# Fitting a minibinder to an archaeal 16S rRNA aminocarboxypropyltransferase

How can a small protein grip a surface that mixes exposed hydrocarbon with charged side chains? Nonpolar groups gain from burial, while charged groups resist losing water unless given a partner. This site on an archaeal 16S rRNA aminocarboxypropyltransferase presents both kinds.

Target sequence: MQRSVEIVIYHAGQCDPKKCTALKLKRHGLVRLVPRIRLLPKRAVVLNPFSEIAFSSADSQRIEKFGLAALDCSWEHAEKVLLKRVRGTSRCLPFLIAGNPVNFGKPTKLTTVEALAAALFISGFKEKSSQLLSIFKWGHTFIELNHERLENYAKAKDSTEVVRIQANFIGRTKPH

Starting binder, 73 residues: QSAKERAKERKELLKRLKAAKKKLEKLGDEEDADDIESVIDIFEDNGGEGYEGQPRRTLIKLAEQLIAAAEAQ

Here is the predicted structure of the unmutated complex.
Amino acid sequence: MQRSVEIVIYHAGQCDPKKCTALKLKRHGLVRLVPRIRLLPKRAVVLNPFSEIAFSSADSQRIEKFGLAALDCSWEHAEKVLLKRVRGTSRCLPFLIAGNPVNFGKPTKLTTVEALAAALFISGFKEKSSQLLSIFKWGHTFIELNHERLENYAKAKDSTEVVRIQANFIGRTKPH
Amino acid sequence: QSAKERAKERKELLKRLKAAKKKLEKLGDEEDADDIESVIDIFEDNGGEGYEGQPRRTLIKLAEQLIAAAEAQ
């Protein structure tokens, strides 16, 4: 039933330890952390906000075979130095709203666990997505807030369809 | 729901959130207390940024979930 997915996070050590979702995920044995970006699995799908290609269900097979990776560092650090050297297949997440208490309701201000849970949901690993969120008392709020968006993104066949769908959420109509 | 009703609801939730935070701090549960503090900050400093009609209902539900978790300890 549930397919195995290796999840690896580049952890730059720049987050507040009290609020770092990557550290909590590691402590619960749900992810592996690496201290250098070159240690990410070379063929993994890498969540990268600077990618021009939106994450979609088309990435499901690569994730299952080679893993899913995220970057846990400041955007300034990632942009200037490290993301240009990422060897995996980069994808950006489509429009989603943060459920975490620090950035609740803000577009794109996702924690690492929210980013990973979104990718897993969209690519068909919904039980794994819920598992990651379950160790955070606010975790379910992320899925609840984004449920319509995530279901529609998961039905899209590829990045092009995801981009078309997200446009309906960003600027053409107000959320109901 | 009128602006007056929303203001009353916000005031009531803030009182409950602050009581829950204090309880969690007494118990040494810093992570859950910090989550509550973040929600308190939203209600106290909410100028509408990233907070629209639909997220308000979800924010209230989140606040109630955090309060209930704290009260169960």

The binder's helix 2 meets the target's Lys24, Lys137, Pro101 and Phe104. Helix 3 meets the target's Phe104, Lys137 and the helix running through Trp138 and Leu145.

Every structure and change in binding here is computed, not measured. Each candidate carries edits to the parent, the best binder so far.

## Asp34Glu and Leu59Gln

Is this candidate predicted to bind less well than the parent? Yes, far less well, with no reliable placement. In helix 2, Asp34 only grazes the target's Lys18 and Lys19, whereas Leu59, in helix 3, rests against its Phe104. A polar amide plausibly suits that ring poorly, though neither edit is tested alone.

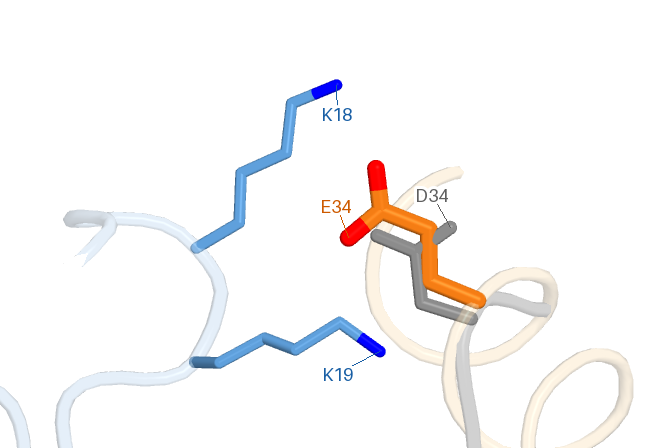
Asp34Glu on the parent's pose near target Lys18 and Lys19, with the old side chain gray, the new orange and target residues blue. Only one of the repeated predictions is pictured each time, with dashes for its possible hydrogen bonds; some don't hold up in repeat predictions, and the text doesn't count them.

## Glu30Gln and Val39Gly

What is the computed consequence for binding? A large reduction, leaving the complex uncertain. The parent's Glu30 and Val39 merely brush the target's Lys18 and Pro101, respectively, so contacts explain little. Glycine may destabilize helix 2, and glutamine removes a charge attractive to lysine.

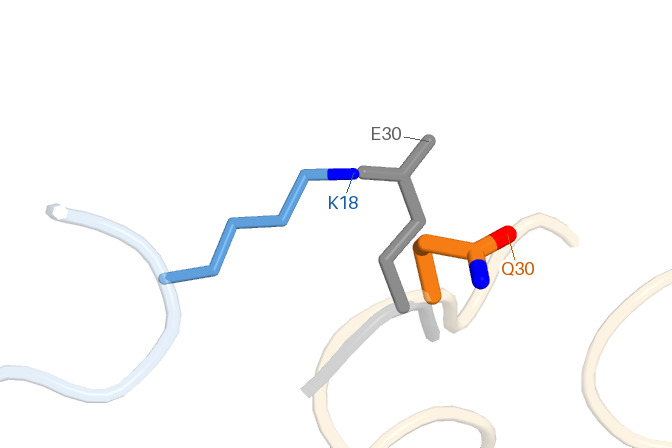
Glu30Gln on the parent's pose, near target Lys18.

## Gln54Ser

Would this candidate be expected to bind more weakly or more strongly? More strongly, and it becomes the parent. Neither side chain at this helix 3 position holds a steady target contact. However, the binder's loop residue Tyr51 now lies against the target's Phe104 and hydrogen-bonds to its backbone. The smaller serine may let the loop settle.

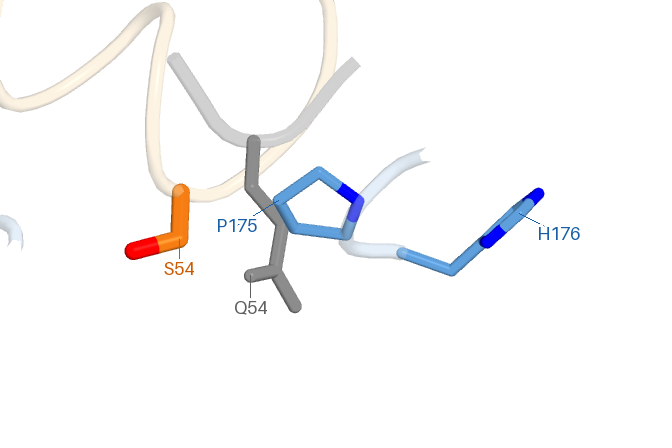
Gln54Ser with target Pro175 and His176.

## Thr58Ser and Leu59Tyr

Which way does predicted affinity move? Sharply downward, and no dependable arrangement emerges. The parent's Thr58 touches the target's Phe104, Thr141 and Leu145, while Leu59 also meets Phe104. Serine gives up a methyl group and tyrosine adds a bulky ring, so either could spoil a close fit.

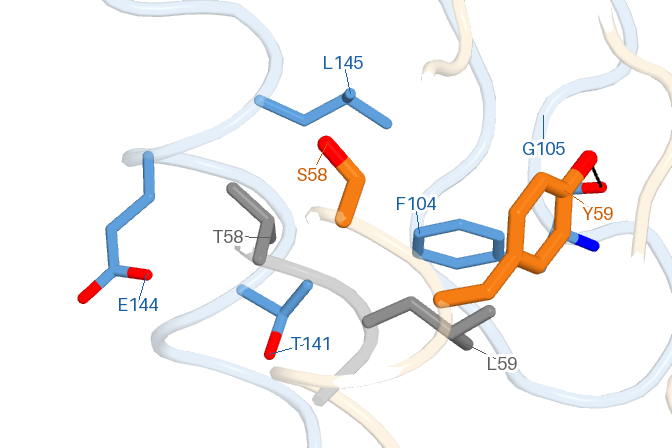
Thr58Ser and Leu59Tyr with target Phe104, Gly105, Thr141, Glu144 and Leu145.

## Tyr51Leu and Lys61Ser

Does the candidate bind less well in the prediction? No, about as well, and the parent stays. Leu51 loses tyrosine's hold on the target's Phe104. Ser61, in helix 3, gives up the salt bridge to the target's Glu144 and just skims His140. The binder's Leu62 gains contact with the target's Thr141, perhaps compensating. Neither lost interaction appears indispensable.

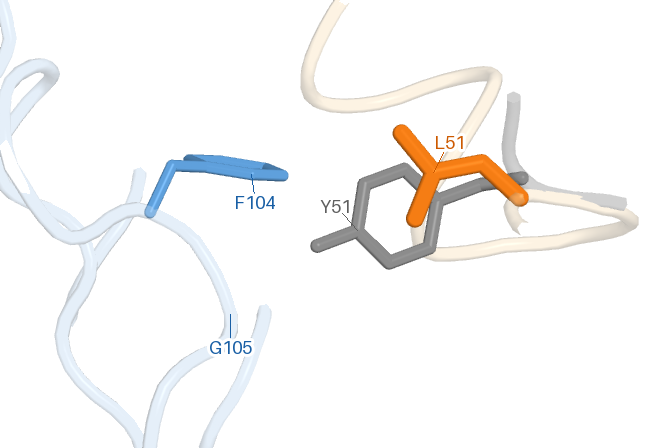
Tyr51Leu with target Phe104 and Gly105.

## Glu9Ala and Pro55Ser

What happens to modelled binding? It is reduced. Position 9, in helix 1, has no lasting target contact either way, and position 55, in helix 3, still only grazes the target's Phe104 and Leu145. Elsewhere, the binder's Lys61 and Leu66 lose packing against the target's Glu144 and Lys137, respectively, suggesting that helix 3 shifts.

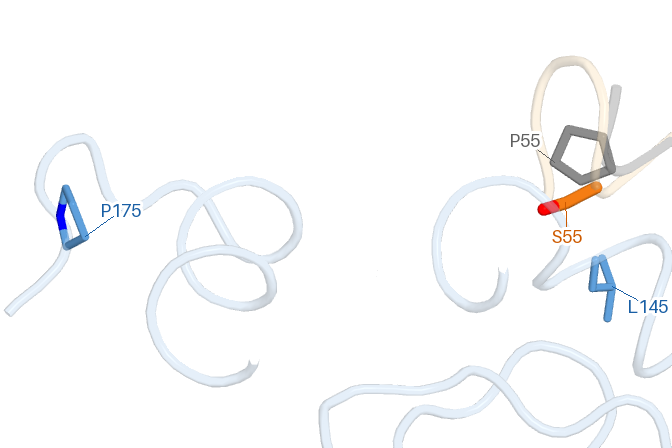
Pro55Ser with target Leu145 and Pro175.

## Tyr51Arg and Leu66Phe

Should we expect weaker or stronger binding? Weaker, most likely. Arg51 loses both the backbone hydrogen bond and the ring contact with the target's Phe104. In helix 3, Phe66 keeps leucine's contact with the target's Lys137 and adds Trp138. Leu51 also loses Phe104 in a candidate that holds level, so arginine's charge or phenylalanine's bulk may contribute.

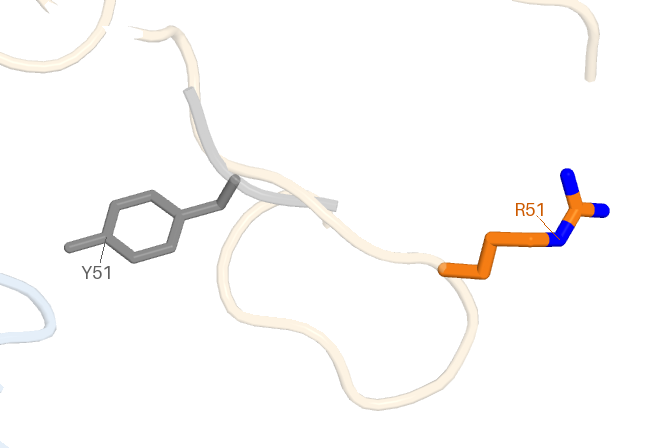
Tyr51Arg, with the old binder laid onto the new pose and no target residue near enough to draw.

## Asp32Asn and Leu59Lys

Where does computed affinity go? Far down, with the binder's position unresolved. The parent's Asp32, in helix 2, forms a salt bridge with the target's Lys137, which neutral asparagine cannot. Lysine at 59 replaces the leucine against the target's Phe104 with a charge that is probably costly to bury.

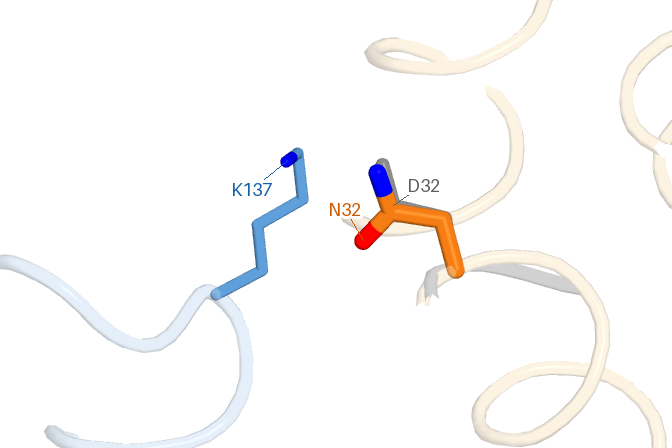
Asp32Asn on the parent's pose, with target Lys137.

## Pro55Ile and Lys61Arg

Is predicted binding poorer than the parent's? No, it is better, and both edits carry forward. Ile55 nestles against the target's Phe104 and Leu145, which proline hardly reaches. Arg61 keeps the salt bridge to Glu144, though not lysine's packing. The binder's Leu62 gains contact with Phe104, while its Leu66 leaves Lys137. Fuller nonpolar burial is a plausible cause, but the edits share the credit.

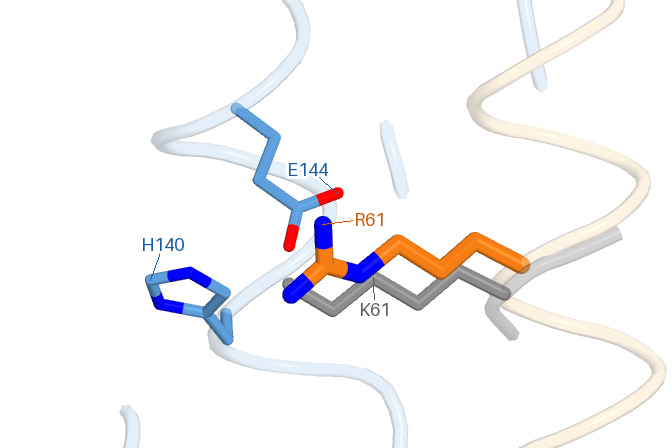
Lys61Arg with target His140 and Glu144.

## Glu30Ser and Glu31Asp

How does this pair affect modelled binding? It reduces it. In this parent's helix 2, Glu30 and Glu31 form salt bridges with the target's Lys18 and Lys24, respectively. Both bridges vanish, and the replacements only brush Lys18. Aspartate retains the charge but seems too short to reach Lys24.

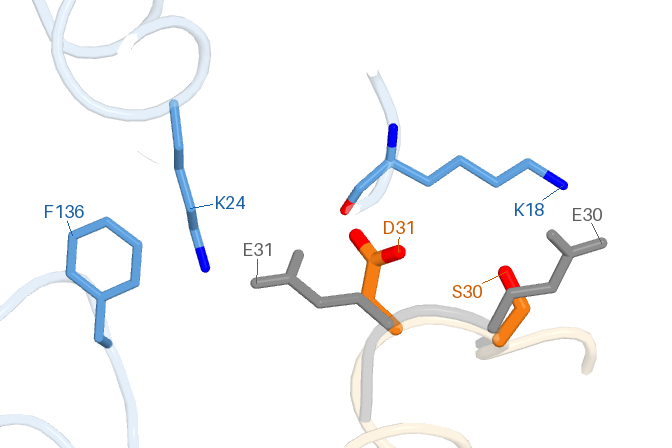
Glu31Asp and Glu30Ser with target Lys18, Lys24 and Phe136.

## Glu31Asp and Thr58Ser

Would the predicted grip be weaker or stronger? Weaker. Asp31 again loses the target's Lys24, while Ser58 keeps threonine's contact with Leu145 but loses Phe104. The recurring loss suggests that length matters at 31, although the missing methyl at 58 may also count.

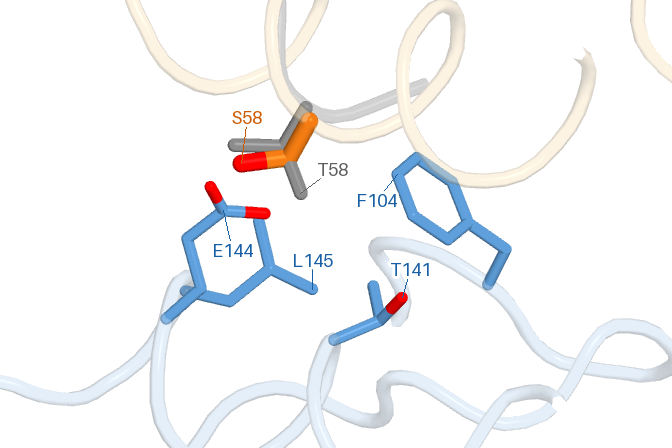
Thr58Ser with target Phe104, Thr141, Glu144 and Leu145.

## Asp34Asn and Gln65His

In which direction does expected affinity shift? Upward, and this candidate becomes the parent. Asn34 touches the target's Lys19, as aspartate does. In helix 3, Gln65 only skims the target's Lys137, Thr141 and Glu144, whereas His65 hydrogen-bonds to the Lys137 backbone and leans on His140. Histidine's polar ring is the likelier contributor, though it is not tested alone.

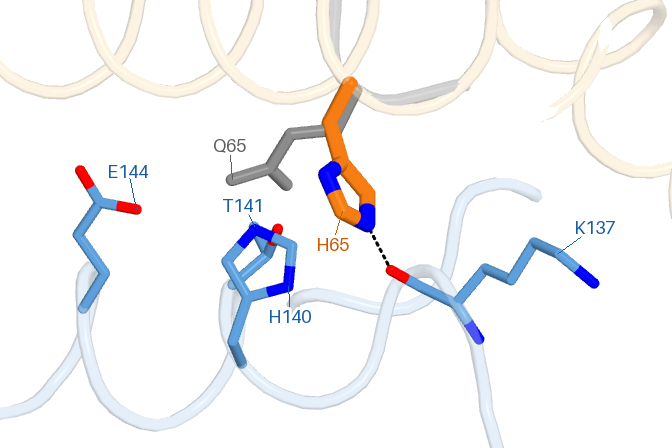
Gln65His with target Lys137, His140, Thr141 and Glu144.

## Ser38Lys and Leu62Tyr

Is this candidate modelled to bind less well? Yes, much less well, without a trustworthy placement. The parent's Ser38, in helix 2, sits against the target's Pro101 and Val102, and Leu62 fits against its Phe104 and Trp138. Both replacements are larger and more polar or charged, so either might crowd these nonpolar surfaces.

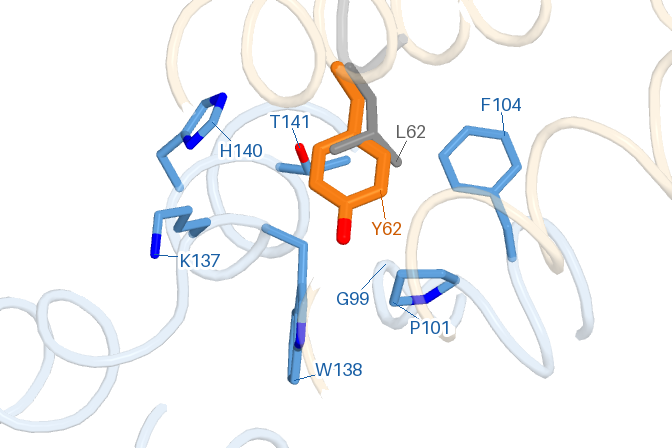
Leu62Tyr on the parent's pose, with target Gly99, Pro101, Phe104, Lys137, Trp138, His140 and Thr141.

## Asp32Ser and Ala69Asn

What is the effect on computed binding? It is essentially unaltered, so the parent stays. Ser32 trades the salt bridge with the target's Lys137 for a hydrogen bond, and Asn69, in helix 3, touches that lysine as alanine does. The binder's Leu62 gains the target's Thr141, while its Asn34 loses Lys19. A neutral partner for Lys137 apparently can suffice.

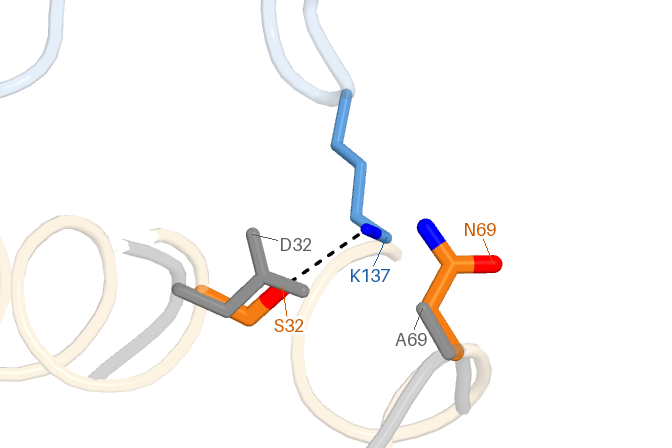
Asp32Ser and Ala69Asn with target Lys137.

## Glu31Gln and Leu59Asn

Is weaker or stronger binding predicted? Far weaker, with no credible arrangement. Glutamine keeps Glu31's length but lacks the charge for its salt bridge to the target's Lys24. Asparagine replaces Leu59's hydrocarbon against the target's Phe104 with an amide. Every candidate replacing Leu59 fares this way, implicating that position, although each carries another edit.

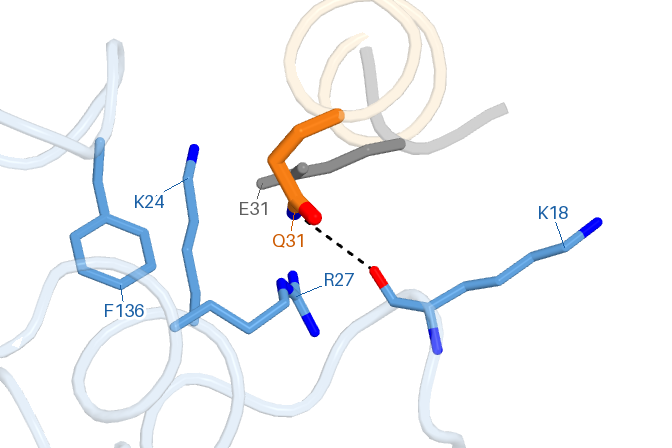
Glu31Gln with target Lys18, Lys24, Arg27 and Phe136.

## What the predictions favor

The best design carries Asp34Asn, Gln54Ser, Pro55Ile, Lys61Arg and Gln65His. It is predicted to bind far better than the start, with a confidently modelled interface.

Final binder: QSAKERAKERKELLKRLKAAKKKLEKLGDEEDANDIESVIDIFEDNGGEGYEGSIRRTLIRLAEHLIAAAEAQ

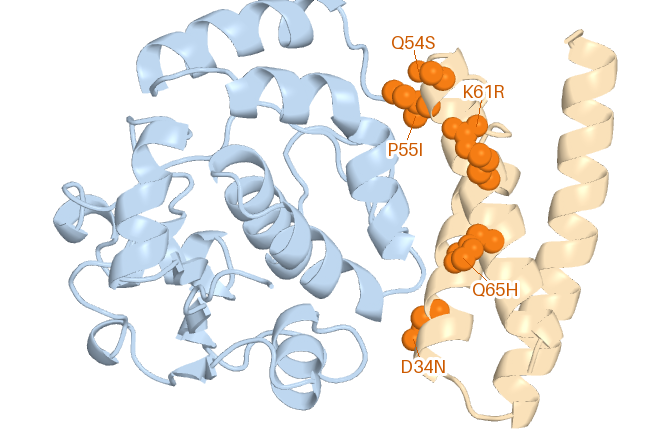
The final complex, with the target pale blue, the binder pale orange and side chains that differ from the start as orange spheres.

The predictions favor a snug, largely nonpolar collar around the target's Phe104, formed by the binder's Ile42, Ile55, Thr58, Leu59 and Leu62. A small serine at 54 accompanies Tyr51's approach to that same ring.

At the rim, they favor long acidic side chains at binder positions 30 and 31 for the target's Lys18 and Lys24, and histidine at 65 for the Lys137 backbone and His140. The salt bridges from binder positions 32 and 61 look more negotiable.

Since most edits come in pairs, the cautions are inferences: avoid polar or bulky replacements for Leu59, larger side chains at 38 and 62, glycine at 39, and a shortened or neutral side chain at 31.